Researcher: The target is a YlxR domain-containing protein from Chloroflexota: MAKKQGHRPKHVPQRTCIVCRQKTDKRRLTRIVRTPEQQVVVDKTGKQNGRGAYVCDQPACWQKISSQPSILNQALKTTVSSENLAEIAIQAPVTAVAEQNELGHG

The starting nanobody, numbered sequentially along its chain, is: QVQLVESGGGLVQAGGSLRLSCAVSGRYFSRLSVGWFRQAPGKEREFVAGILAGDGSTYVADSAKGRFTISRDNAKNSVYLQMDSLKPEDTALYYCAAGPVLFLSLLPSGGLYHYWGQGTQVTVSS

Structure prediction before any mutation:
């Protein structure tokens, strides 16, 4: 960071992943929003109105989102249909796709 | 919104080969893992082979190892199951399925696949 090397303007705001609860740079997170129209969608701009939840780019977190509807249901205070959940899950960021080794099991 | 259409089934003699195709319509093909499952009359559906979204890693069930190969053609939004050295025990209705499976070890878990095709029949005669 220039000038501060400690004094520069920082840093993207941080948010907490609803799955793993780690706090990280907002730009590494995907916002899922329940709109005033009660639609549950991935909010690609981060600017859609409604109740939001953030999921980090870890494959394990996205796999849990896809297999455990209660996580989004609780975070968004709604009931997400299985079809809607599948549509959300396939929009996981490319960095959330598991690495190609058996370590994805562990 | 996502539709899967299987093709390539048929009647073949033992020792023969078939290539099954699964055409995936709709948005997000590159983000979907695809699995092949099969079901013979009176038996439970079983996993045959799968391919992850992303890097295209594959996992083949023990009953098919060395005989079946799964591959993906992103340009045609299609997944293929090349079946060689076919046995009468391979006779079944073969389904392709797609879903947000993110780990190789989870490819056999049928409950993770949200979209299913209608199936294509493979019959292997003695």
């Amino acid at each position: 960071m220039a000038k501060k090397q400690g004094h520069r303007p920082k840093h993207v705001p941080q948010r907490t992943c609803i799955v793993c609860r780690q706090k990280t740079d907002k730009r590494r997170l995907t916002r899922i929003v329940r709109t005033p129209e009660q639609q549950v969608v991935v909010d690609k701009t981060g600017k859609q109105n409604g109740r939001g939840a953030y999921v980090c780019d870890q494959p394990a977190c996205w796999q849990k989102i896809s297999s455990q509807p209660s996580i989004l249901n609780q975070a968004l205070k709604t009931t997400v249909s299985s079809e809607n959940l599948a549509e959300i899950a396939i929009q996981a960021p490319v960095t959330a796709v598991a690495e190609q080794n058996e370590l994805g099991h562990g | 919104q996502v539709q899967l259409v299987e093709s390539g089934g048929g009647l073949v003699q033992a020792g023969g080969s078939l290539r099954l195709s699964c055409a995936v319509s709709g948005r997000y093909f590159s983000r979907l893992s695809v699995g092949w499952f099969r079901q013979a009359p009176g038996k439970e559906r079983e996993f045959v082979a799968g391919i992850l979204a992303g890097d295209g890693s594959t996992y083949v069930a023990d009953s098919a190892k060395g005989r079946f190969t799964i591959s993906r053609d992103n340009a045609k939004n299609s997944v293929y199951l090349q079946m060689d050295s076919l046995k009468p025990e391979d006779t079944a209705l073969y389904y392709c399925a797609a879903g947000p499976v993110l780990f190789l070890s989870l490819l056999p878990s049928g409950g993770l696949y949200h979209y299913w095709g209608q199936g294509t029949q493979v019959t292997v005669s003695s």

Modeller: All structures and changes in binding described here are predictions, not measurements.

Researcher: The first round makes R31F in CDR1 and F103M in CDR3. What is the predicted consequence for binding?

Modeller: A steep decline. Binder R31 hydrogen-bonds to the backbone of target A92, and binder F103 rests against target P59, A60 and Q63. Phenylalanine's side chain cannot donate that bond, and methionine lacks a flat ring. Either loss could matter, but the variant cannot be placed reliably.

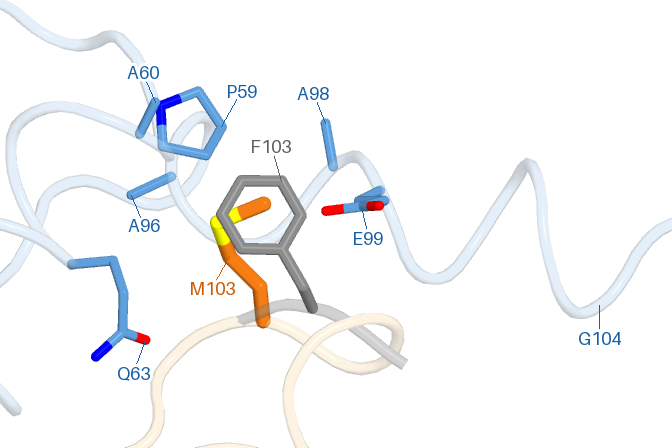
F103M near target P59, A60 and Q63, with the old side chain gray, the new one orange and target residues blue. Each close-up shows one of several predicted models, with close polar atoms joined by dashes; the text counts only contacts that most of the models share.

Researcher: Do F103W and S105F, both in CDR3, enhance predicted affinity over the running best?

Modeller: No, it is greatly diminished, with no trustworthy pose. Tryptophan may be too large for the surface that binder F103 covers, while binder S105 had no lasting contact to lose. The two effects cannot be separated.

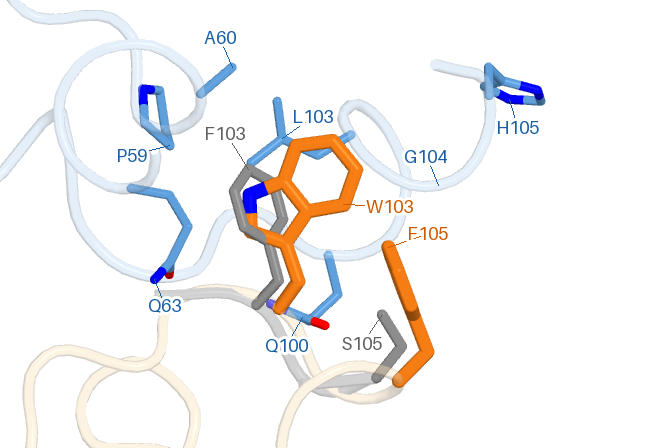
F103W and S105F with target P59, A60, Q63 and L103.

Researcher: True or false: D55G in CDR2 and L112G in CDR3 change predicted binding very little.

Modeller: False; it deteriorates. Binder position 55 loses a faint contact with target E99, while 112 stays marginal near target Q63. Binder R31 and H114 gain hydrogen bonds, but P100 loses its backbone bond to target Q63 and Y28 leaves target Q91. The flexible glycines may let the loops rearrange unfavorably.

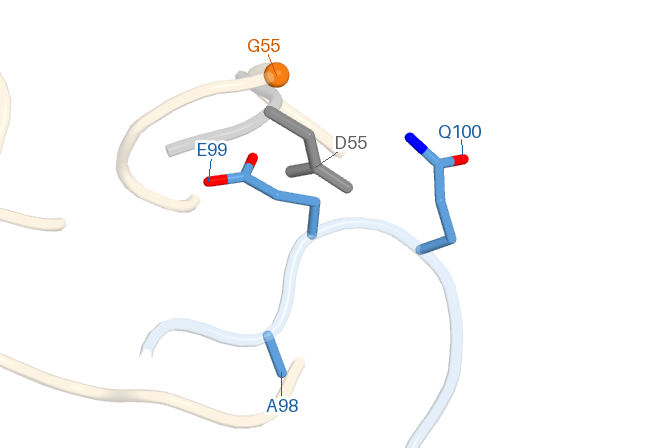
D55G beside target A98, E99 and Q100.

Researcher: What is the expected outcome of S57R in CDR2 with L102F in CDR3?

Modeller: Binding is likely improved. Binder F102 keeps the leucine's contacts with target W62 and Q63, including the backbone hydrogen bond, and trades target P59 for A92. A broader ring plausibly suits this largely nonpolar patch. Binder 57 has no persistent contact either way, though its contribution is not isolated. Both substitutions are kept.

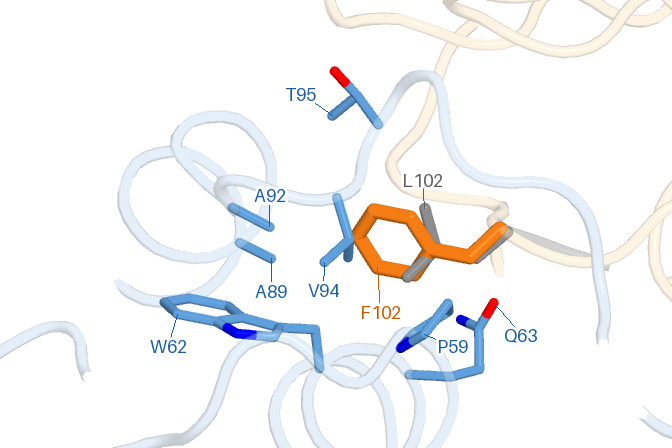
L102F among target P59, W62, Q63 and A92.

Researcher: Will F102M and L112Y in CDR3 let the binder engage the target more strongly?

Modeller: No, less strongly in the prediction. Binder M102 gives up target A92 but reaches P59 and Q100, and binder Y112 settles against target Q63 and S67. These gains may not make up for losing the rigid ring at 102. Binder R27 also approaches target K44, bringing positive charges together.

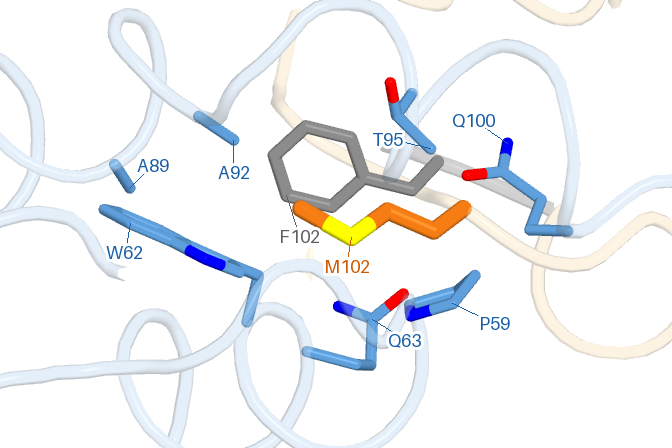
F102M with target P59, W62, Q63, A92 and Q100.

Researcher: How would you sum up P100S with S105E, both in CDR3?

Modeller: A predicted improvement. The binder sits differently, with S100 keeping the backbone bond to target Q63 and the contact with A89, but leaving I90. Binder 105 still makes no regular contact. Removing proline's constraint may let the loop settle better, though the contacts do not explain the gain. Both join the running best.

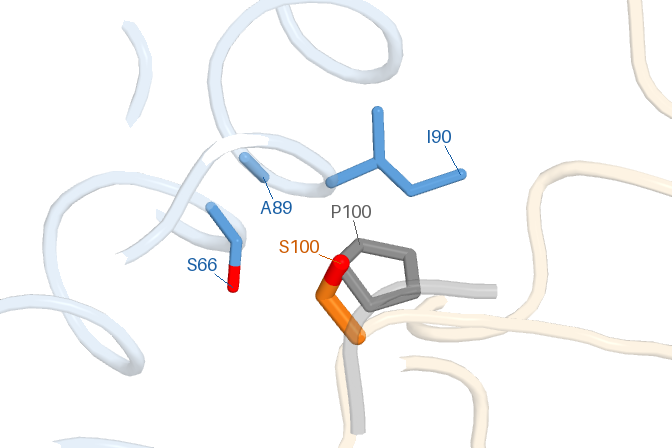
P100S near target S66, A89 and I90.

Researcher: Do R57E and F102P raise predicted affinity?

Modeller: No, it falls sharply, and no dependable pose emerges. Binder F102 lay against target W62, Q63 and A92, with backbone bonds to Q63 and Q100. Proline removes both the aromatic ring and the backbone NH, a plausible cause. However, binder 57, which grazed target Q100 and G104, also reverses charge.

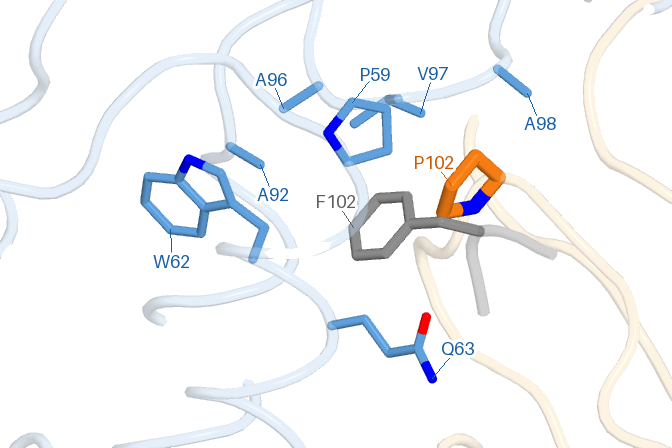
F102P with target W62, Q63, A92 and A96.

Researcher: True or false: S30A in CDR1 and Y115L in CDR3 leave predicted binding much as it is.

Modeller: False; it worsens. Binder Y115 leaned on target A86, a contact leucine does not maintain, perhaps for lack of reach. The binder repositions, and its L112 leaves target S67. Binder 30 has no consistent contact before or after.

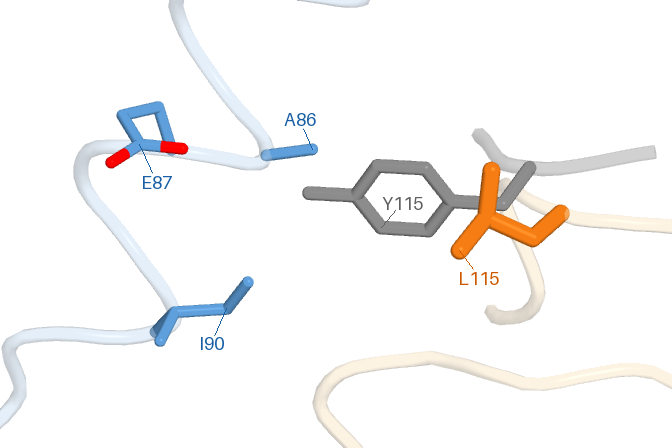
Y115L beside target A86, E87 and I90.

Researcher: What is expected from R31N in CDR1 and H114P in CDR3?

Modeller: Binding is likely comparable, so the running best stays. Binder N31 bonds to the backbone of target I90 instead of A92, suggesting that a shorter donor can serve. Binder P114 meets target A86 as histidine did, and binder S100 gains a bond to the backbone of target A89.

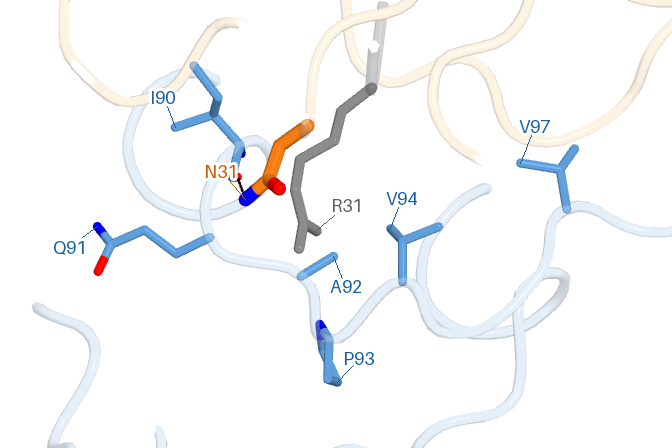
R31N near target I90, Q91 and A92.

Researcher: Will L52K and D55G in CDR2 strengthen engagement?

Modeller: Yes, stronger binding is predicted. Binder K52 brushes target V97 and E99, where leucine brushed Q100. Binder G55 forms a backbone bond to target E99, where aspartate only skimmed N101. Binder R57 now lies against target E99, and F102 adds target P59 and A96, although L112 leaves target S67. Removing a negative charge and adding a positive one plausibly suits the glutamate. D55G fared worse with L112G on an earlier design, so context appears to matter. Both substitutions are carried forward.

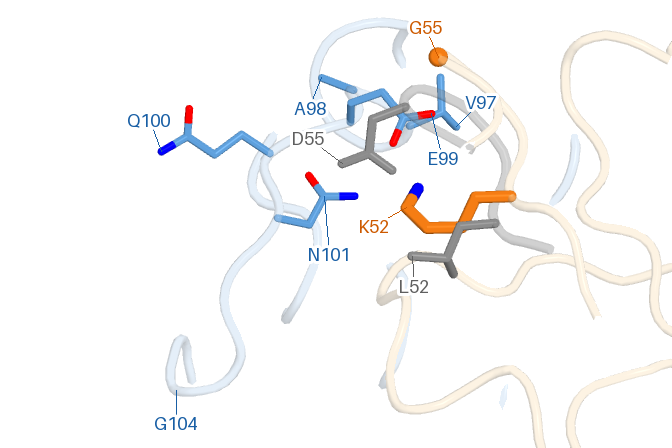
L52K and D55G with target V97, E99, Q100 and N101.

Researcher: In brief, what do R57Y and F103L do to binding?

Modeller: Little, by prediction, and neither is kept. Binder 57 exchanges its backbone bond and packing with target E99 for contact with Q100. Binder L103 still covers target P59, A60 and Q63 and adds a backbone bond to Q63. Leucine seems a workable nonpolar substitute, though a gain could be masking a loss.

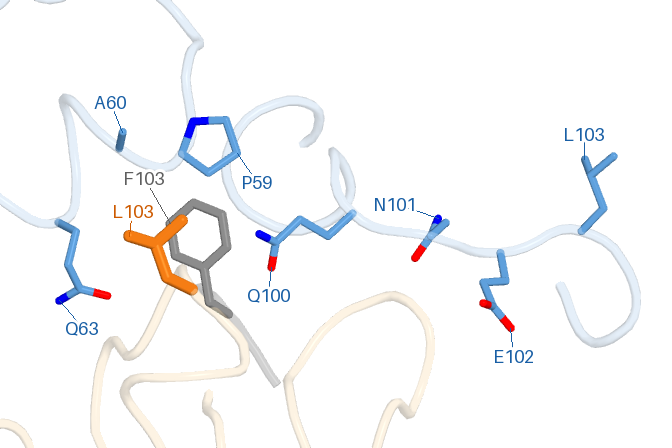
F103L against target P59, A60 and Q63.

Researcher: Do R31S and F103H enhance affinity?

Modeller: No, predicted affinity is diminished. Binder R31 bonded to the backbones of target I90 and A92, whereas serine, probably too short, only grazes target I90 and V97. Binder H103 keeps phenylalanine's partners, but its more polar ring may suit them less.

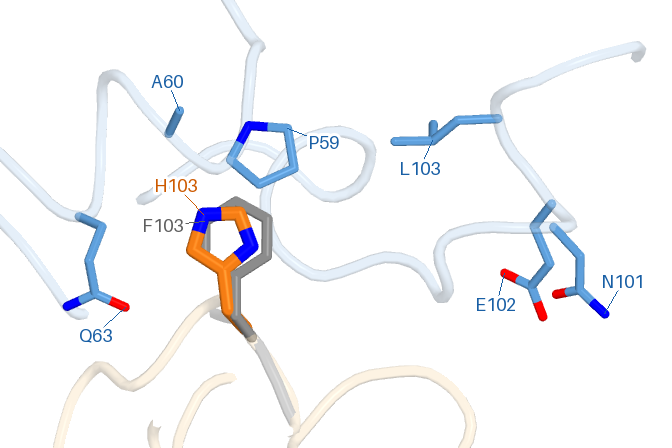
F103H next to target P59, A60 and Q63.

Researcher: True or false: F102L and L106T in CDR3 make little difference.

Modeller: False; predicted binding deteriorates severely, and the placement becomes uncertain. Binder F102 spanned target P59, W62, Q63, A92, A96 and V97, while binder L106 touched target Q63. Both replacements offer less nonpolar surface. The starting design was modelled in place with leucine at 102, so threonine or the changed context may share the blame.

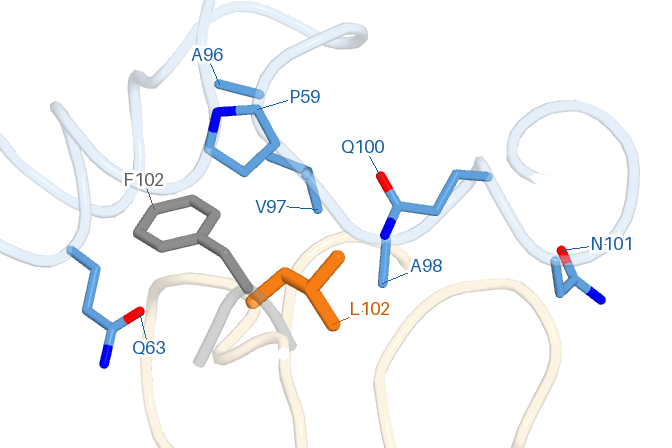
F102L with target P59, Q63, A96 and V97.

Researcher: What is the outlook for R31L with E105M?

Modeller: Binding is likely much impaired. Binder L31 cannot make arginine's bonds to the backbones of target I90 and A92, and only skims I90 and V97. Binder 105 goes from no stable contact to a faint one with target E102. Every variant lacking a side-chain donor at 31 has done poorly, though each carried another substitution.

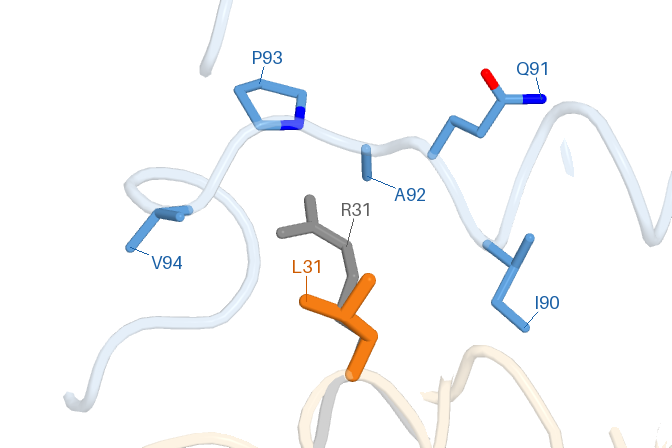
R31L near target I90, Q91 and A92.

Researcher: Will L32R in CDR1 and F103V make the binder hold more tightly?

Modeller: No, far less tightly in the model. Binder R32 keeps target I90 and gains a salt bridge to E87, but binder V103, perhaps too short, loses target P59, A60 and Q63. The binder moves: its S100 leaves target Q63 and A89, and its R57 no longer lies against target E99. Binder Y28 bonds to target K44 and V101 meets target V97, but binder R27 nears the like-charged K44. The new contacts apparently cannot replace those lost.

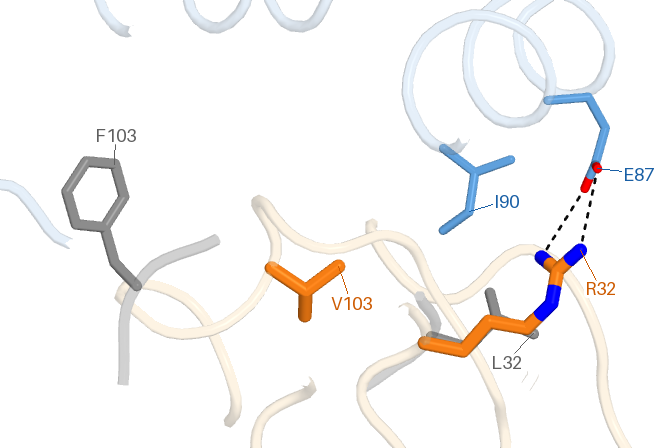
F103V and L32R with target E87 and I90, the old binder laid onto the new pose.

Researcher: How would you describe the effect of V101D with F103W in CDR3?

Modeller: A large predicted decline, without a credible pose. Binder V101 only brushed target Q63, but aspartate puts a charge beside the loop's nonpolar contacts. Tryptophan may crowd target P59, A60 and Q63. Both variants carrying it lost a reliable pose, which is suggestive, although it never appears alone.

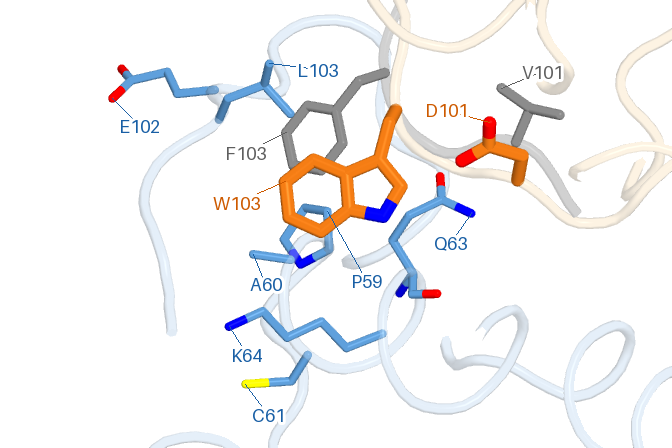
F103W and V101D with target P59, A60, Q63 and K64, the variant laid onto the earlier design's pose.

Researcher: Which design is best overall?

Modeller: The one carrying L52K, D55G, S57R, P100S, L102F and S105E. It has a confidently modelled interface and is predicted to bind far better than the start.

Its sequence is: QVQLVESGGGLVQAGGSLRLSCAVSGRYFSRLSVGWFRQAPGKEREFVAGIKAGGGRTYVADSAKGRFTISRDNAKNSVYLQMDSLKPEDTALYYCAAGSVFFLELLPSGGLYHYWGQGTQVTVSS

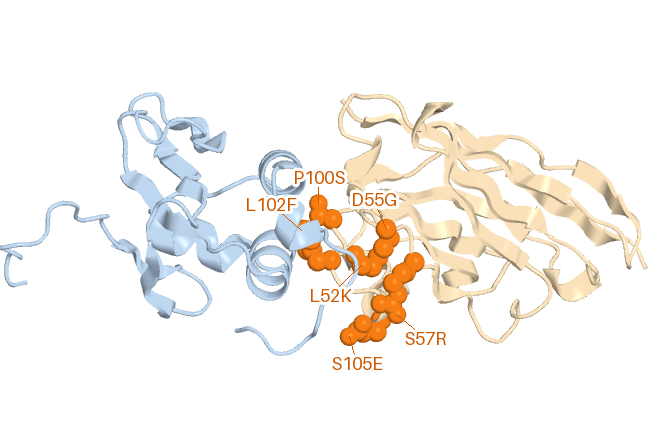
The whole final complex, with the target pale blue, the binder pale orange and side chains that differ from the start as orange spheres.

Researcher: What does this target want from a binder?

Modeller: The predictions favor a nonpolar CDR3 gathered around target Q63. Phenylalanine at binder 102 bridges the target's helices, from P59 and W62 to A96 and V97. Binder 103 suits phenylalanine or leucine against target P59 and A60, with binder L106 beside target Q63. Binder S100 and F102 bond to Q63 through their backbones.

In CDR1, they favor arginine or asparagine at 31, donating to the target backbone around I90, with binder Y28 and L32 against that isoleucine. Binder Y115 and H114 cover target A86, and proline appears tolerated at 114. Near target E99, they favor a CDR2 with lysine at 52, glycine at 55 and arginine, or possibly tyrosine, at 57.

The changes to avoid are tryptophan, valine, methionine or histidine at binder 103, replacing the ring at 102 or 115, and nonpolar or very short side chains at 31. Substitutions always came in pairs, so each of these preferences is an inference.